Reading a nanobody interface on a dodecin, substitution by substitution

The target is a dodecin domain-containing protein from the Terrabacteria group. Its site is mostly beta strand, with a short stretch of helix alongside.

Target sequence: MLMRLMTNQEHTGRRLHMAVAKVIEIVANSDKSFDDAVQQGLAEAARSVRGIHGIEITNWTADVQNNQIVRYKVTMDIAFRVEQGTSVG

The binder is a 120-residue nanobody, numbered sequentially rather than by an antibody scheme.

Starting sequence: QVQLQESGGGLVQAGGSLRLSCAASGSTSSIEIMGWYRQAPGKEREFVAGISRLGITRYADSVKGRFTISRDNDTVYLQMNSLKPEDTAVYYCAAIDPHYPSGPNLFSYWGQGTQVTVSS

Predicted structure:
Amino acid sequence: MLMRLMTNQEHTGRRLHMAVAKVIEIVANSDKSFDDAVQQGLAEAARSVRGIHGIEITNWTADVQNNQIVRYKVTMDIAFRVEQGTSVG
Amino acid sequence: QVQLQESGGGLVQAGGSLRLSCAASGSTSSIEIMGWYRQAPGKEREFVAGISRLGITRYADSVKGRFTISRDNDTVYLQMNSLKPEDTAVYYCAAIDPHYPSGPNLFSYWGQGTQVTVSS
Repeated sequence: MLMRLMTNQEHTGRRLHMAVAKVIEIVANSDKSFDDAVQQGLAEAARSVRGIHGIEITNWTADVQNNQIVRYKVTMDIAFRVEQGTSVG
Repeated sequence: QVQLQESGGGLVQAGGSLRLSCAASGSTSSIEIMGWYRQAPGKEREFVAGISRLGITRYADSVKGRFTISRDNDTVYLQMNSLKPEDTAVYYCAAIDPHYPSGPNLFSYWGQGTQVTVSS
């Protein structure tokens, strides 16, 4: 009995073709704001990794002097893609 | 000074959803982070989620994938989906104003809290 194989479009579905993602964790800081600290951290990470597609903030902290924040610090996990189909040999 | 007012708490069955809101009023222009903490009976208050002015978010591990924080100017929302009995707690809105950092978590202002109860 011959079984017909259904094709298509299957299924793996999603964009699932991000087969591996790596995460690095950094602490970034700014004397201006938490948002600026995130942007500085992303800029620095982008100098050494490609394919950044997500960040996650794991902490917001600060240095405080005289009841004023003088340095804003964020701990951030930066996710980037490593494409499996592009390696050779 | 800043005042925070939560709303949207209530009773919901496990698997259900609620949306909390928190409106900040007063001298709000320097608030950088708004967010949510929760405290269950007999437990310490714990961080749930936070959001910056640019929309950069932070979530506790226990709520990732189920809760979504969002912000519209000085109002912050917490969409809580797939609720579990373990999410039962008083939920407090909180805000960081860098001119008035307070405590180890820097949050300057706190709301009065809104009860969320998830029944099985």

On the target, the helix supplies F34, D35 and V38, one strand runs from E56 through W60 to V64, and a loop at N67 leads into I69 and Y72. All structures and outcomes here are computed, with no assay behind them. Each design is compared with the best so far, which I call the template.

The first design makes two substitutions in CDR3, Y to G at position 100 and P to V at position 101. There is reason to expect that the pair makes binding stronger. Y100 has no stable contact, and G100 only grazes target N67. V101 keeps the proline's packing against target V64 and I69 and adds a backbone hydrogen bond with N67. Valine has the backbone NH that proline lacks, which may help, though neither substitution is tested alone. This becomes the template.

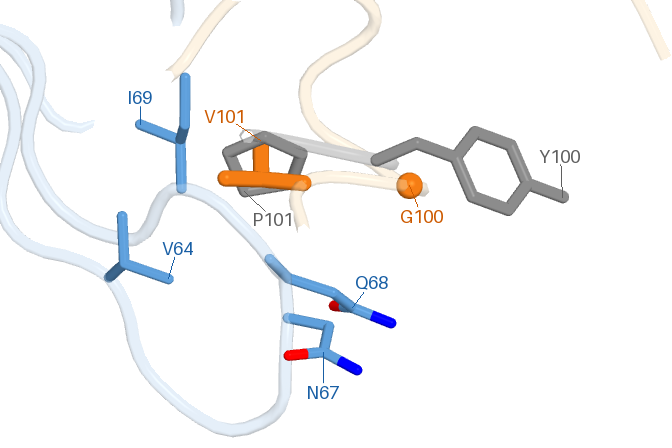
Y100G and P101V beside target V64, N67, Q68 and I69, with old side chains gray, new ones orange and target residues blue. Dashes in these pictures mark polar contacts in a single prediction; the description keeps to bonds found in a majority of the models.

Also in CDR3, changing L to H at position 106 is predicted to decrease affinity sharply. The leucine lies against target T61, A62 and I69, whereas the histidine variant has no reliable pose. A polar ring probably suits this largely nonpolar patch badly.

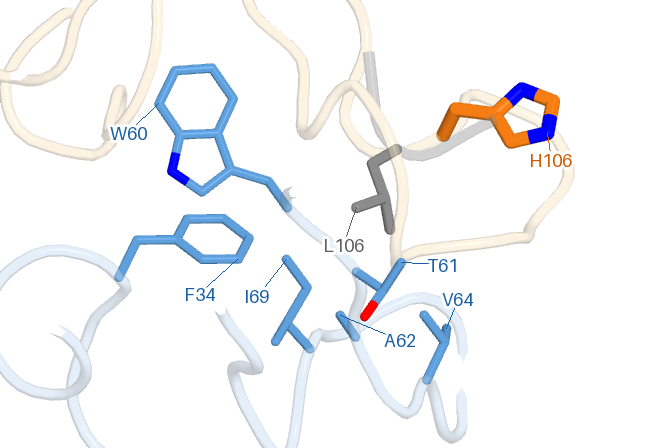
L106H laid onto the template's pose, near target F34, W60, T61, A62, V64 and I69.

With R to Y at position 58, in CDR2, modelled recognition of the target is much poorer. R58 stretches along target I57 to W60 and hydrogen bonds to the T58 backbone. With tyrosine the complex cannot be placed confidently, perhaps because a rigid ring cannot follow the strand as arginine does.

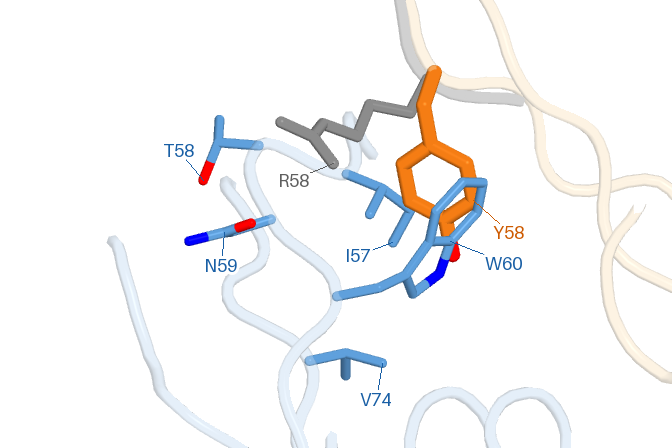
R58Y laid onto the template's pose, near target I57, T58, N59, W60 and V74.

A design with H to S at position 99, in CDR3, probably binds about as strongly, going by the prediction. Both side chains merely brush target N67 and Q68, so there is little to lose. The template keeps H99.

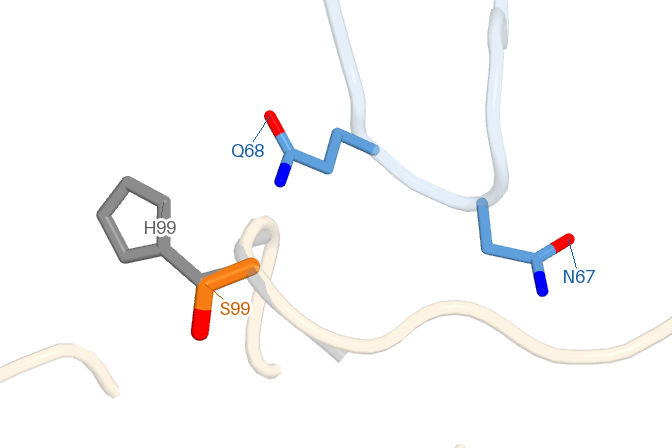
H99S beside target N67 and Q68.

There is reason to expect that G to K at position 50, in CDR2, makes binding far weaker. The glycine just reaches target W60, and the lysine variant yields no trustworthy pose. A long, charged side chain may have no room beside the tryptophan.

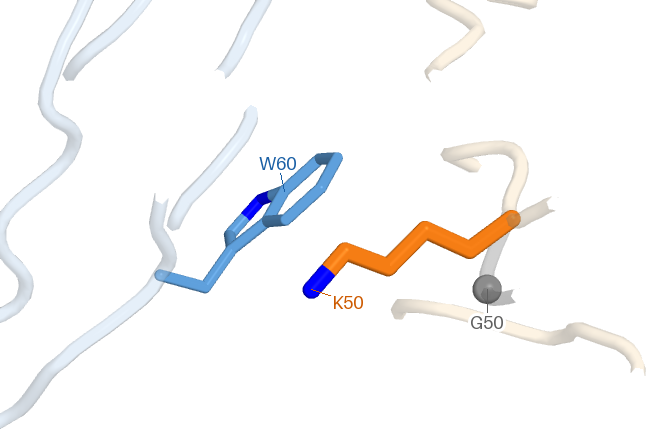
G50K beside target W60.

In the same loop, the R to P change at position 53 is predicted to increase affinity. Either residue only skims target D35, and binder I96 loses its packing on F34, so the contacts do not explain the gain. Proline might steady the loop. P53 joins the template.

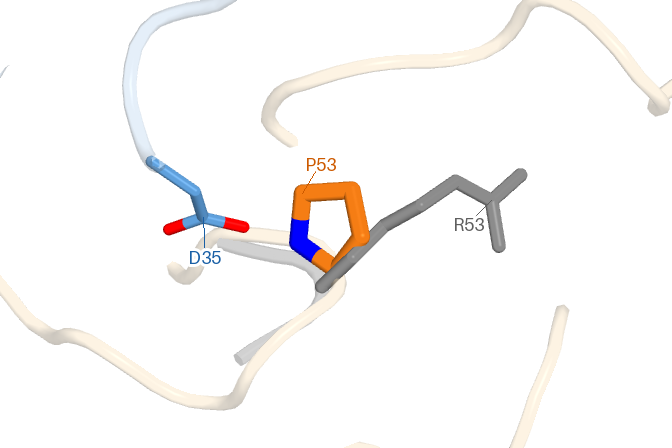
R53P beside target D35.

In the variant with L to Y at position 54, next door, computed recognition is poorer. Both residues rest against target D35 and hydrogen bond to it through the backbone, so the larger ring adds nothing. Binder D61 also comes near the similarly charged target E56, but the cause of the loss is unclear.

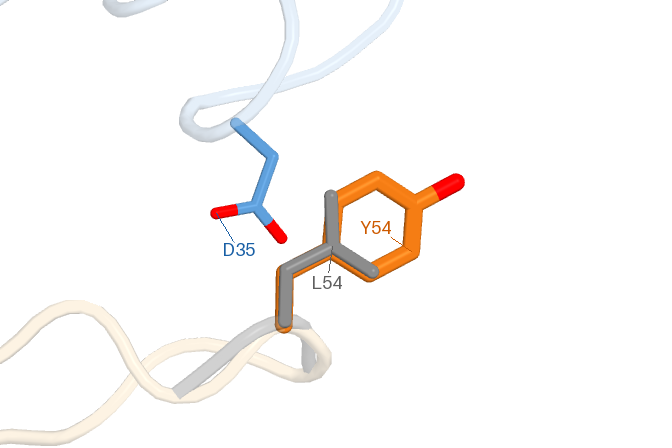
L54Y beside target D35.

The design with P to L at position 98, in CDR3, is expected to bind much less strongly. P98 packs against target I69 and Y72 and shares a backbone hydrogen bond with I69. Leucine packs and hydrogen bonds with Y72 but lets go of I69, and binder E32 loses Y72. I96 regains F34, which does not compensate. The proline likely holds the backbone in register with the target strand.

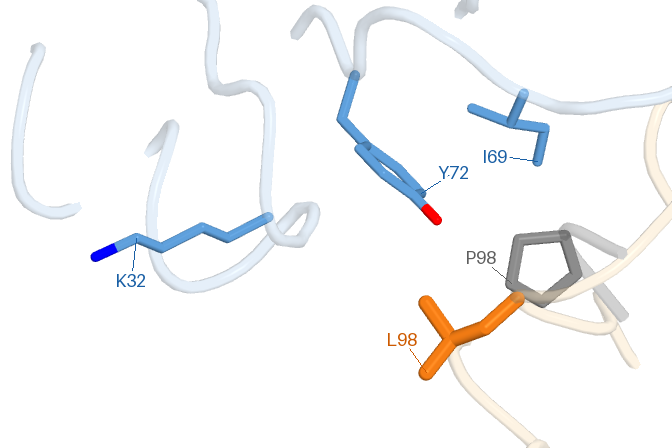
P98L beside target K32, I69 and Y72.

We can expect L to G at position 106 to make binding far weaker. The leucine's packing on target T61 and A62 disappears, and the damage spreads: binder P98 loses its bond to I69 and its contact with Y72, and E32 loses its bond to the F34 backbone. Taken with the histidine result, this suggests that hydrophobic bulk here helps seat the whole binder.

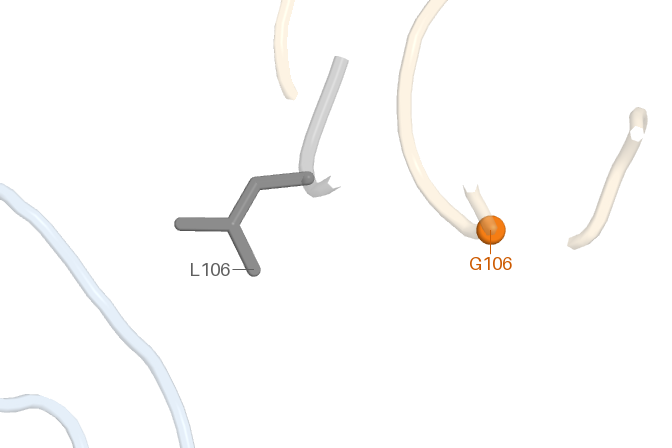
L106G, with the old binder laid onto the new pose and no target residue close enough to draw.

Combining I to V at position 56, in CDR2, with H to L at position 99 leaves predicted affinity about where it is. The shorter V56 keeps target I57 but gives up V38, while L99 stays as loosely engaged with N67 and Q68 as the histidine. Both positions look tolerant, although opposing effects could cancel. Neither substitution is kept.

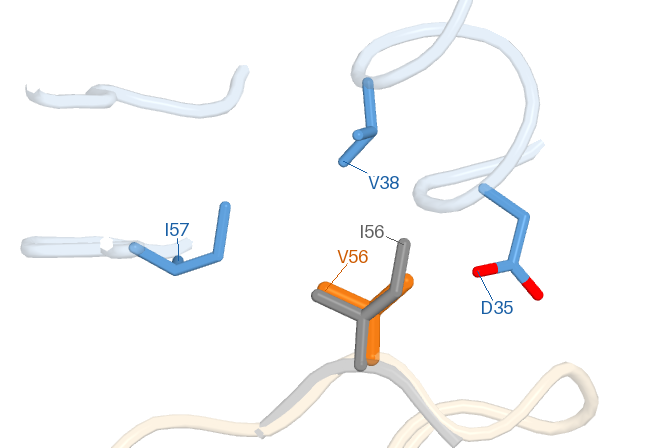
I56V beside target D35, V38 and I57.

With L to H at position 54, modelled recognition is essentially intact. Histidine preserves the packing and backbone bond to target D35 and adds another hydrogen bond to it. An extra bond need not pay, possibly because both partners must give up water to form it. L54 stays.

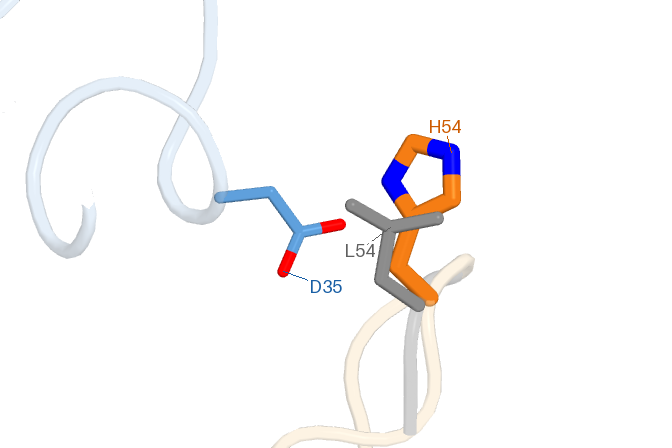
L54H beside target D35.

The variant with S to T at position 52, in CDR2, is predicted to bind more strongly. Serine hydrogen bonds to target D35, and threonine keeps that bond while also packing against the residue, plausibly thanks to its added methyl. The gain comes despite binder E32 leaving Y72, R58 leaving T58 and D61 approaching E56. This is the new template.

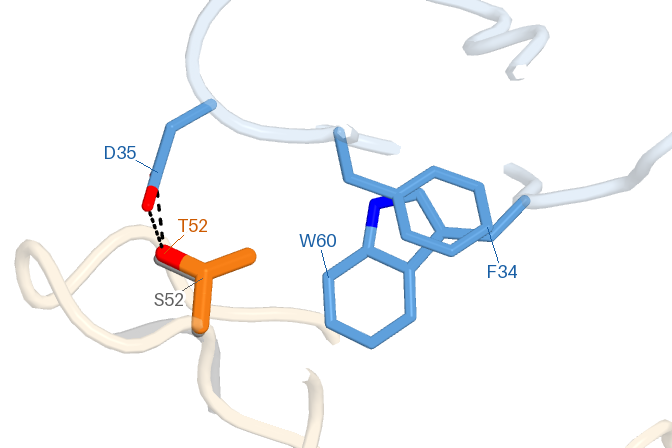
S52T beside target F34, D35 and W60.

There is reason to expect weaker binding from I to F at position 96 together with V to I at position 101, both in CDR3. Where I96 hardly reaches target F34 and I69, F96 packs against both and Y72, and binder F107 picks up V64 and I69. But I101 loses the valine's packing and backbone bond, barely reaching N67, and the backbone bonds from P98 to I69 and from G100 to N67 go too. The loop seems to trade backbone pairing for side-chain contact, though I cannot say which substitution drives that.

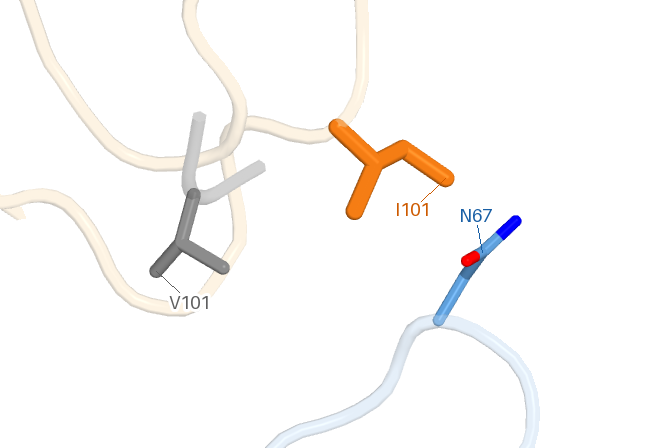
V101I near target N67, with the old binder laid onto the new pose.

Within CDR2, L to K at position 54 plus R to I at position 58 is predicted to decrease affinity greatly. K54 makes the same contacts with target D35 as leucine, with no salt bridge. I58 covers the arginine's I57, N59 and W60 and adds T58, while binder G100 loses its bond to N67. The local contacts explain little. The earlier tyrosine result makes losing R58 a suspect, but this design cannot separate the two.

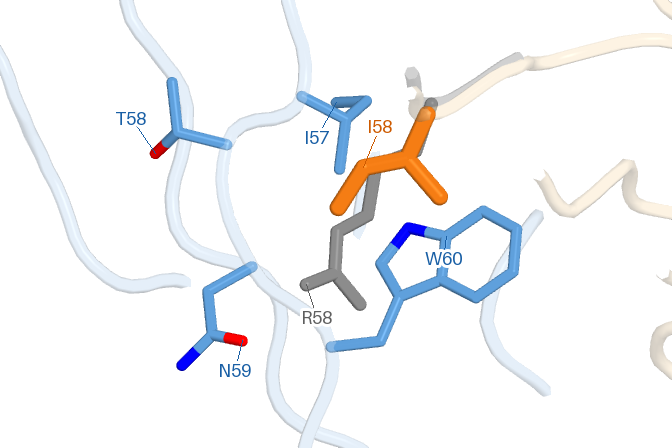
R58I beside target I57, T58, N59 and W60.

With E to L at position 32, in CDR1, and V to G at position 101, computed recognition is much poorer. In the template, E32 packs on target F34 and hydrogen bonds to its backbone, despite sitting near the negative D35. V101 holds V64, N67 and I69. The variant has no dependable pose. Leucine's side chain cannot hydrogen bond and glycine offers almost no packing, so either could be responsible.

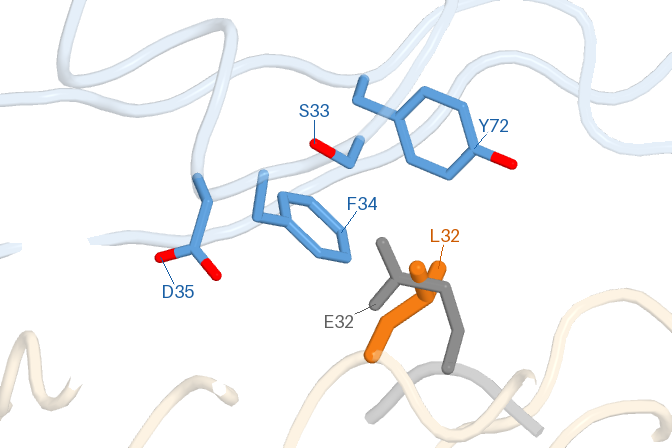
E32L near target S33, F34, D35 and Y72.

A design with G to N at position 50 is expected to bind far less strongly. Asparagine touches target W60 as lightly as glycine does, but the surroundings shift: binder I56 gains W60, R58 gains T58 and L106 loses A62. Since lysine also fares badly, I infer that this position is best left without a side chain.

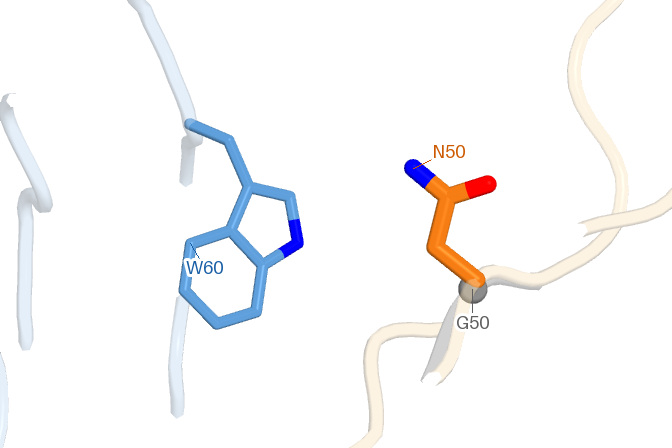
G50N beside target W60.

The best design overall carries S to T at position 52, R to P at 53, Y to G at 100 and P to V at 101. It has a confidently modelled interface and is predicted to bind far better than the start.

Final sequence: QVQLQESGGGLVQAGGSLRLSCAASGSTSSIEIMGWYRQAPGKEREFVAGITPLGITRYADSVKGRFTISRDNDTVYLQMNSLKPEDTAVYYCAAIDPHGVSGPNLFSYWGQGTQVTVSS

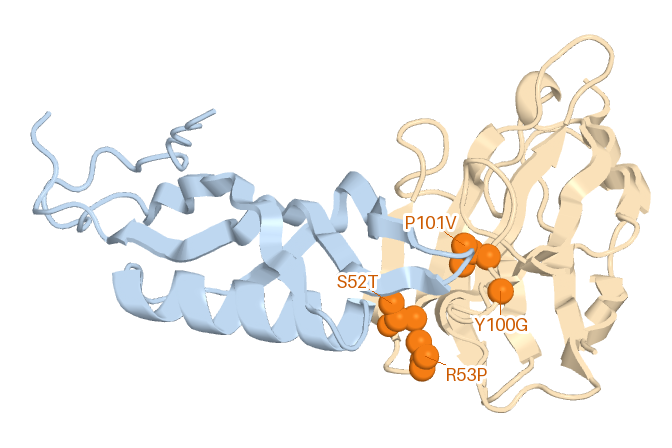
The final complex, with the target pale blue, the binder pale orange and side chains that differ from the start as orange spheres.

For this target, the predictions favor a CDR3 that pairs its backbone with N67 and I69, using P98, G100 and V101, with the valine packed against V64 and I69. They favor hydrophobic L106 over A62, R58 along the I57 to W60 strand, and glycine at 50. Around target D35 they prefer threonine at 52 for bonding and packing, proline at 53, and leucine or histidine at 54. Binder E32 and I33 at F34, and K64 in a salt bridge with target E56, complete the interface, though none is tested alone. Position 99 appears permissive, and 56 seems to accept valine.

The predictions argue against lysine or asparagine at 50, tyrosine at 54 or 58, leucine at 98, and histidine or glycine at 106. They also discourage adding hydrophobic contact at the cost of CDR3's backbone hydrogen bonds.